The target is an OB-fold nucleic acid binding protein of the tRNA/helicase type from Methanohalobium.

Target sequence: MAFSLALISYSLFSIDDESGYVVGNVTAVNEKGDKFAVTIEDAEGYYEDEIGNQAGFGVENFTIVETEIVMGKKLKVTYTEIDGKVSAIRIEKYGN

Starting minibinder, 80 residues: EEKRKYIIKNEIRQKYPEEPSVRLRVDENGNKYLRISVGDEIIYISVPSDVEADEDDEDLGLSEEDLPKVIAIVRFFLLN

A model of the two together, with the target as the first chain:
Amino acid sequence: MAFSLALISYSLFSIDDESGYVVGNVTAVNEKGDKFAVTIEDAEGYYEDEIGNQAGFGVENFTIVETEIVMGKKLKVTYTEIDGKVSAIRIEKYGN
Amino acid sequence: EEKRKYIIKNEIRQKYPEEPSVRLRVDENGNKYLRISVGDEIIYISVPSDVEADEDDEDLGLSEEDLPKVIAIVRFFLLN
């Protein structure tokens, strides 16, 4: 139980560590599958003033991937930003 | 033309000295994308349907609005 509580504490991104979310269509992927980019349709946090621009995300070991990351698919990406490095926390289908 | 070379800027070439490849492709649904190969990195980028390439893929016909977006994406994939 103590390890589980400690892991939950360490694995939780505090509200101050979560930098926001982005909604947008996937416009770039790489063959390795560890990065992708979307065109920003809606955003909160770090990207909130970047509608129409591209947001790039790293896919990390801690990333919760609930849907496939394929070109043209509209996603909601919850992310964290530390020193300019943007990593996905949760990737989910936006809409139906 | 020089748009392909502009996509792969000098600072990226220091990290990736291999010859880059930029090709325009069309998927099975008619959607156009760039396949960009630099070293062991392969990047796929969606482009508008009005983008055309010459016979040699030397000039991609990217608009002055689209070219900076492609450059920013390439920098993200190669420098992060």

The site spans the target's strand segments Thr27 to Asn30, Lys35 to Ala37 and Gln54 to Gly56, with loop residues including Glu31 and Met71. All structures and binding effects described here come from computation rather than experiment.

The binder's third strand pairs with the target, its Ile42, Tyr44 and Ser46 forming backbone hydrogen bonds to target Glu31, Val29 and Thr27, respectively. Binder Tyr33, on the second strand, rests against target Met71, while the second helix presents Ile73, Phe76 and Phe77 to the target's strands. Each round makes substitutions in the best binder so far, the incumbent.

In round 1, Tyr44Phe/Phe76Trp is predicted to leave binding about the same. Removing the hydroxyl at position 44 costs a hydrogen bond to target Glu31, but the ring keeps its neighbors and adds target Asn30. Trp76 covers target Lys35, Gly56 and Phe57, as phenylalanine does. The starting design remains the incumbent.

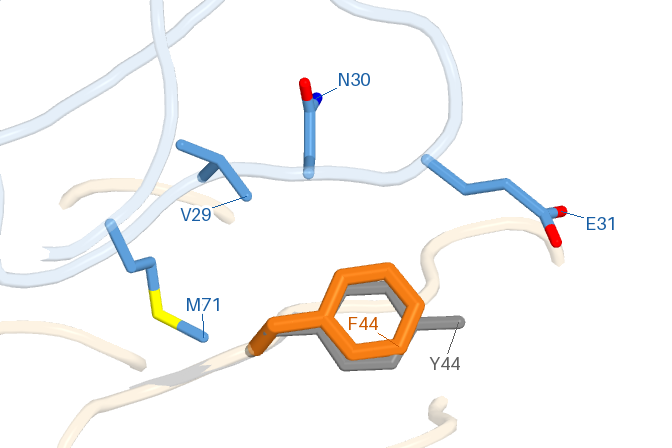
Tyr44Phe beside target Val29, Asn30, Glu31 and Met71, with the old side chain gray, the new one orange and target residues blue. These views use one predicted model apiece and draw its polar contacts as dashes; the text counts only contacts that most of the models share.

Round 2 tries Lys3Ser/Tyr44Phe/Phe76Trp, and predicted binding again hardly changes. The aromatic substitutions repeat their earlier contacts, and neither lysine nor serine at loop position 3 steadily engages the target. Nothing is carried forward.

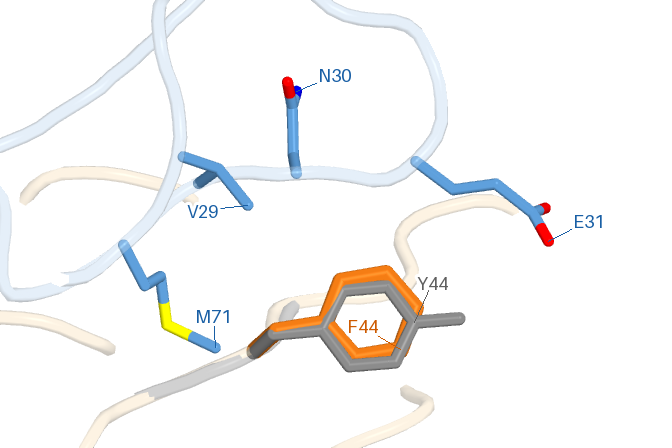
Tyr44Phe with target Val29, Asn30, Glu31 and Met71.

Round 3, Lys69Met/Phe76Leu, is predicted to improve binding. On the second helix, Lys69 only grazes target Gly52 and Gln54, whereas methionine settles against Gln54. Leu76 gives up target Lys35 and Phe57, keeps Gly56 and also reaches Gln54. Binder Phe77 gains contact with target Ala37 and a backbone hydrogen bond to Lys35, and binder Ile43 meets target Asn30. Uncharged aliphatic side chains may seat the helix better, though neither substitution is tested alone. This variant becomes the incumbent.

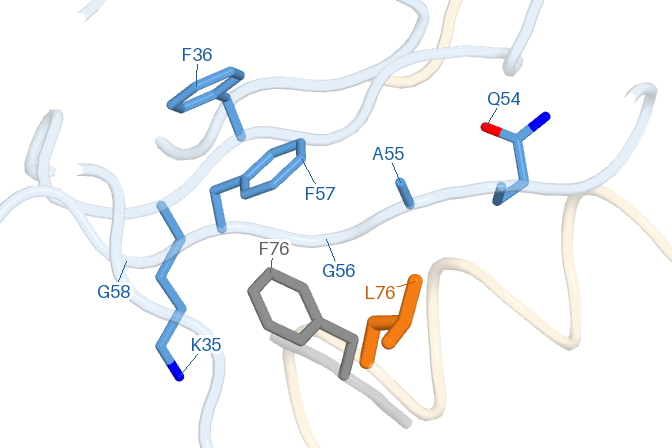
Phe76Leu among target residues including Lys35, Gln54, Gly56 and Phe57.

In round 4, Ile42Arg/Phe77Gln is predicted to bind much more weakly. Phe77 lies against target Ala28, Val29, Asn30, Lys35, Phe36 and Ala37, a patch that glutamine only skims. Arg42 keeps the strand pairing and adds a salt bridge to target Glu31, but binder Tyr33 loses target Met71. Lost packing plausibly contributes, although the two substitutions cannot be separated here.

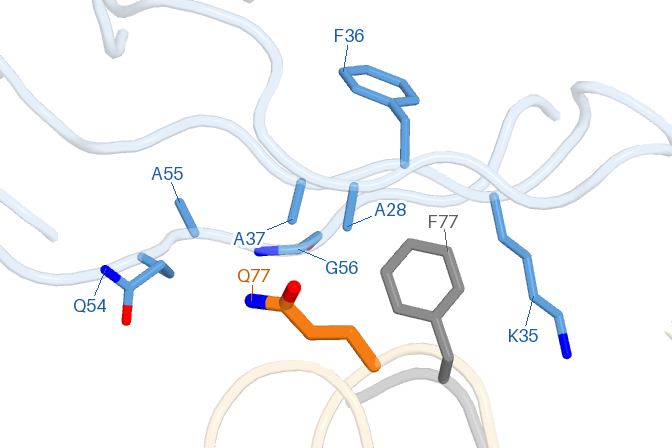
Phe77Gln near target Ala28, Lys35, Phe36 and Ala37.

Round 5, Ile43Leu/Phe77Gln, is predicted to bind about as well as the incumbent, which stays. Leucine preserves the contact with target Asn30. This time Gln77 nestles against target Lys35 and Phe36, retains the backbone hydrogen bond to Lys35 and bonds to the backbone of Phe36. Glutamine can apparently stand in for the ring when it finds polar partners, so its effect seems to depend on the accompanying substitution.

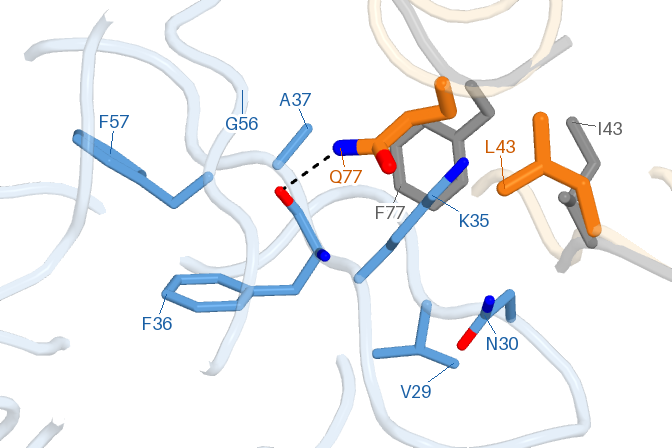
Ile43Leu and Phe77Gln with target Asn30, Lys35 and Phe36.

Round 6 introduces Tyr44His/Ser46Leu/Phe77Lys, which is predicted to destabilize the complex severely. His44 reproduces the tyrosine's contacts, and Leu46 keeps its backbone bond to target Thr27 while losing the packing there. Lys77 merely brushes target Lys35, the binder shifts, and its Ile73 leaves target Gln54. Replacing a well-packed ring with a positive charge beside another lysine is a likely cause.

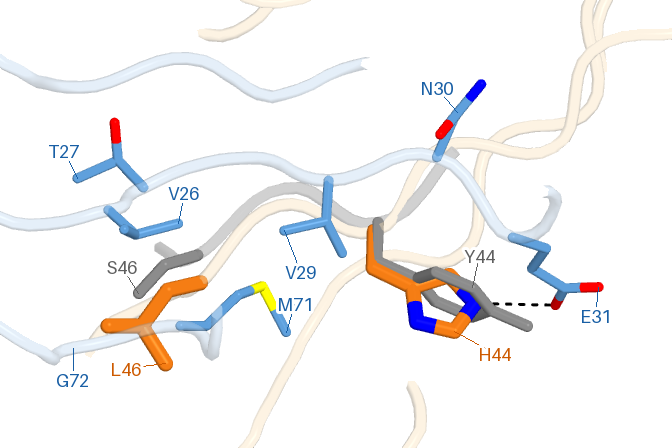
Tyr44His and Ser46Leu beside target Thr27, Val29, Glu31 and Met71.

In round 7, Ile42Thr/Asp57Gly/Pro68Ala makes no appreciable difference to predicted binding. Threonine, branched at the beta carbon like isoleucine, suits a strand and keeps both the backbone bond and the packing with target Glu31. Positions 57 and 68 have no lasting target contact before or after. The incumbent is unchanged.

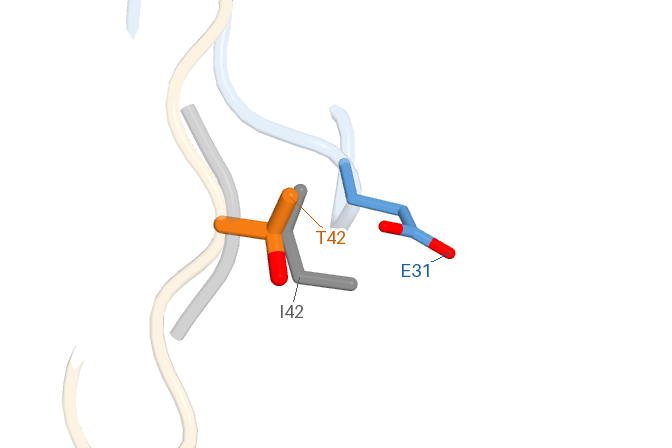
Ile42Thr beside target Glu31.

Round 8, Ile42His/Met69Trp/Phe77Tyr, is predicted to impair binding greatly. The variant cannot be placed reliably on the target, so its contacts are unknown. Larger side chains may fit poorly where Met69 meets target Gln54 and Phe77 covers the patch around target Phe36, but the strand substitution could also be responsible.

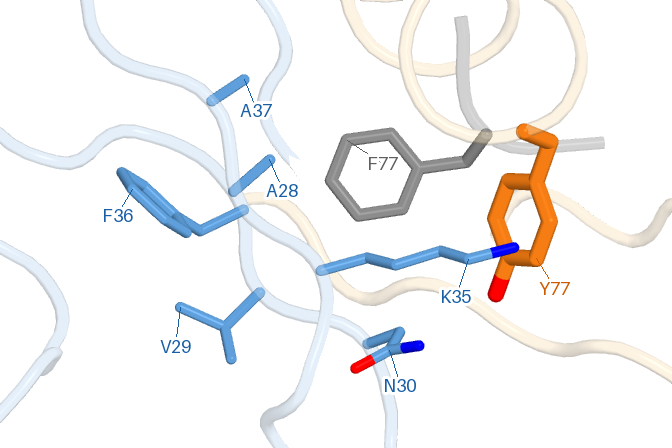
Phe77Tyr with target Ala28 to Asn30 and Lys35 to Ala37.

With Ile42Ser/Ser46Pro in round 9, the design is predicted to bind far more weakly, and again no dependable arrangement emerges. In the incumbent, both positions pair with the target backbone, at Glu31 and Thr27. Proline lacks an amide hydrogen and distorts strands, while serine favors strands less than isoleucine does, so disrupted pairing is a reasonable inference.

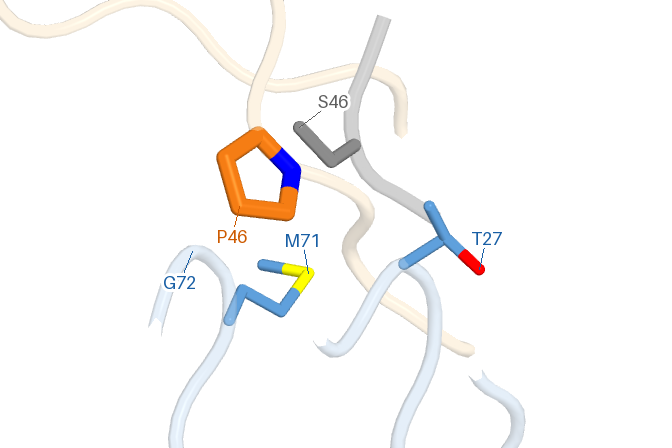
Ser46Pro, overlaid on the incumbent's pose, near target Thr27, Met71 and Gly72.

Round 10 tests Tyr33Phe/Phe77Ser, which is predicted to destabilize the complex markedly. Phe33 still touches target Met71, but Ser77 retains only a glancing contact with target Lys35. The binder moves, its Ser46 and Ile73 losing their packing against target Thr27 and Gln54, respectively. Serine is probably too small to fill the ring's place.

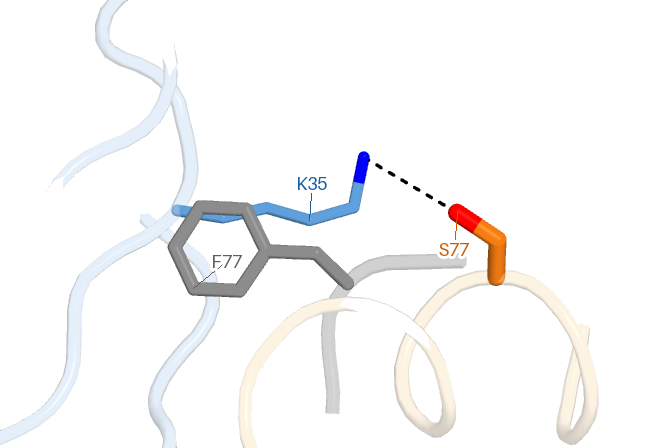
Phe77Ser near target Lys35, with the old binder overlaid on the new pose.

In round 11, Ile73Met/Phe77Asp is predicted to impair binding severely. The binder shifts so that Met73 occupies the patch formerly under Phe77, whereas Ile73 touches target Ala28 and Gln54. Asp77 forms a salt bridge with target Lys35, but binder Tyr33 and Tyr44 both lose target Met71. The new contacts apparently cannot compensate for the original fit.

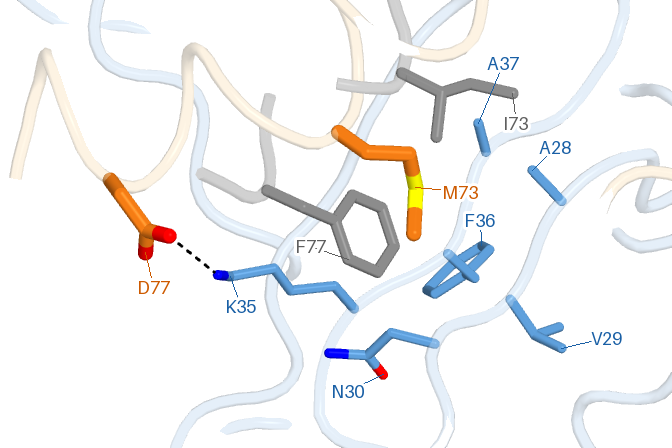
Ile73Met and Phe77Asp near target Ala28 to Asn30 and Lys35 to Ala37, with the old binder overlaid on the new pose.

Round 12, Ile45Gln/Ser46His, is predicted to bind much more weakly. Ile45 makes only marginal target contact, while glutamine hydrogen bonds to target Gln54 and the Thr27 backbone. His46 stays paired with target Thr27 but loses Met71, as do binder Tyr33 and Tyr44, and binder Ile43 leaves target Asn30. The added hydrogen bonds seem a poor exchange for this packing.

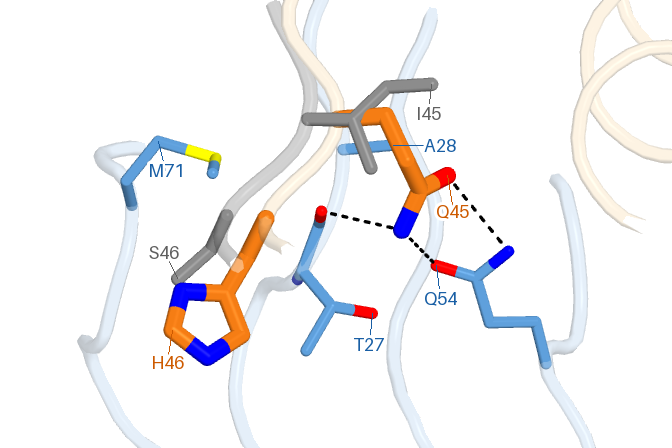
Ile45Gln and Ser46His with target Thr27, Ala28, Gln54 and Met71.

Round 13 brings Ile42Arg/Ile43His/Leu76Tyr, which is predicted to destabilize the complex greatly. The original side chains lie against target Glu31, Asn30, and Gln54 with Gly56, respectively. No trustworthy model of the new interface is obtained, so contacts cannot show whether the more polar strand or the bulkier helix residue matters more.

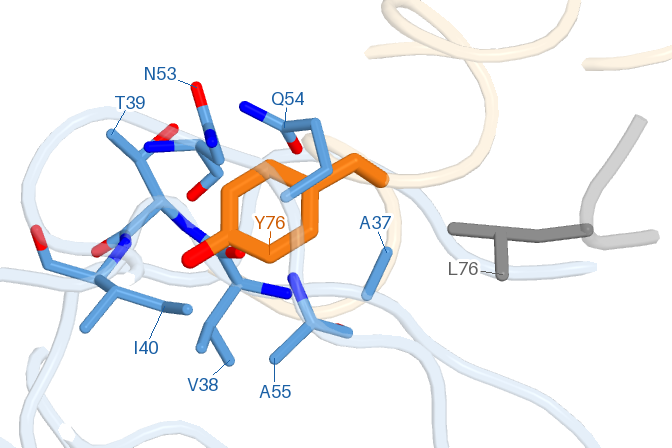
Leu76Tyr, overlaid on the incumbent's pose, near target Ala37 to Ile40 and Asn53 to Ala55.

In round 14, Tyr6Glu/Ile42Thr/Pro68Ala is predicted to bind more tightly. Thr42 preserves the interactions with target Glu31, helix positions 6 and 68 make no steady target contact, and binder Glu41 gains a salt bridge to target Lys32. Round 7 shares Ile42Thr/Pro68Ala without a gain, which points to Tyr6Glu or the retention of binder Asp57, although no direct contact explains either. All three substitutions enter the new incumbent.

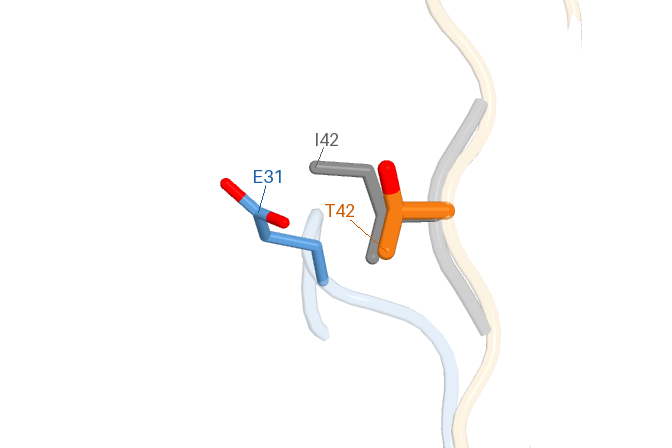
Ile42Thr next to target Glu31.

Round 15, Ile73Leu/Leu76Phe/Phe77Arg, is predicted to impair binding drastically, and the binder's placement becomes uncertain. These substitutions remodel the helix face that covers target Ala28, Gln54, Gly56 and the Phe36 patch. The starting design accommodates Phe76, so suspicion falls more on Arg77, a positive charge near target Lys35, or on the altered branching at position 73.

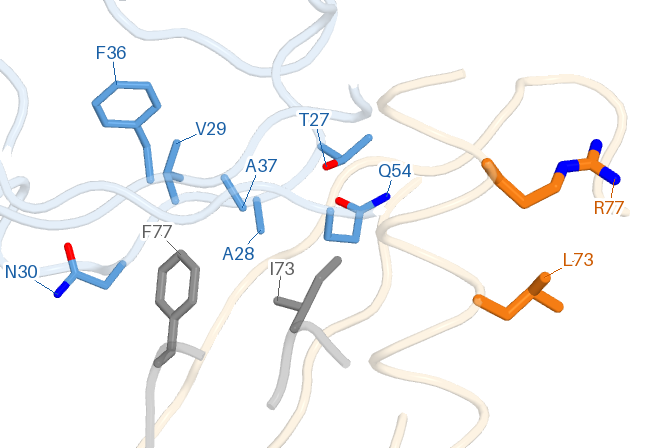
Ile73Leu and Phe77Arg, overlaid on the incumbent's pose, near target Ala28, Asn30, Phe36 and Gln54.

In round 16, Asn10Glu/Lys15Leu is predicted to bind more weakly. Both positions lie on the first helix, without steady target contact in either design. Binder Glu41 trades its salt bridge with target Lys32 for a hydrogen bond to Asn30, which binder Ile43 no longer touches. The effect is presumably indirect, and the incumbent stands.

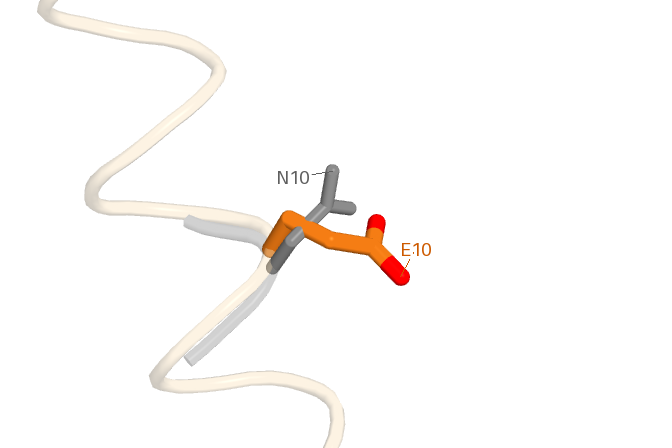
Asn10Glu, with no target residue close enough to be drawn.

The best design overall is the round 14 incumbent, Tyr6Glu/Ile42Thr/Pro68Ala/Lys69Met/Phe76Leu relative to the start. It is predicted to bind more tightly than the starting design, with a confidently modelled interface.

Final sequence: EEKRKEIIKNEIRQKYPEEPSVRLRVDENGNKYLRISVGDETIYISVPSDVEADEDDEDLGLSEEDLAMVIAIVRLFLLN

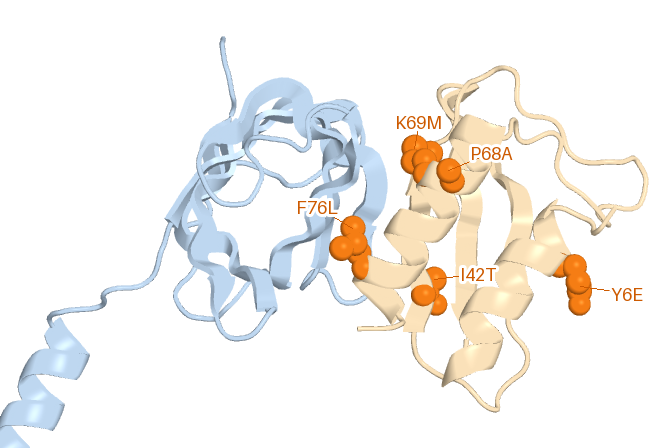
The whole final complex, with the target pale blue, the binder pale orange and side chains that differ from the start as orange spheres.

For this target, the predictions favor a binder strand that pairs through positions 42, 44 and 46 with target Glu31, Val29 and Thr27. Beta-branched isoleucine or threonine suits position 42, an aliphatic residue 43, tyrosine or phenylalanine 44, and serine 46. The best design also holds its Tyr33 and Tyr44 against target Met71 and pairs its Glu41 with target Lys32.

On the helix, the predictions favor aliphatic Met69, Ile73 and Leu76 around target Gln54, with Phe77 covering the patch formed by target Ala28 to Asn30 and Lys35 to Ala37. Glutamine is tolerated at position 77 in only one of two settings. The predictions argue against charged or very small residues there, proline in the pairing strand, and polar contacts gained at the expense of packing, although each of these cautions rests on substitutions made in combination.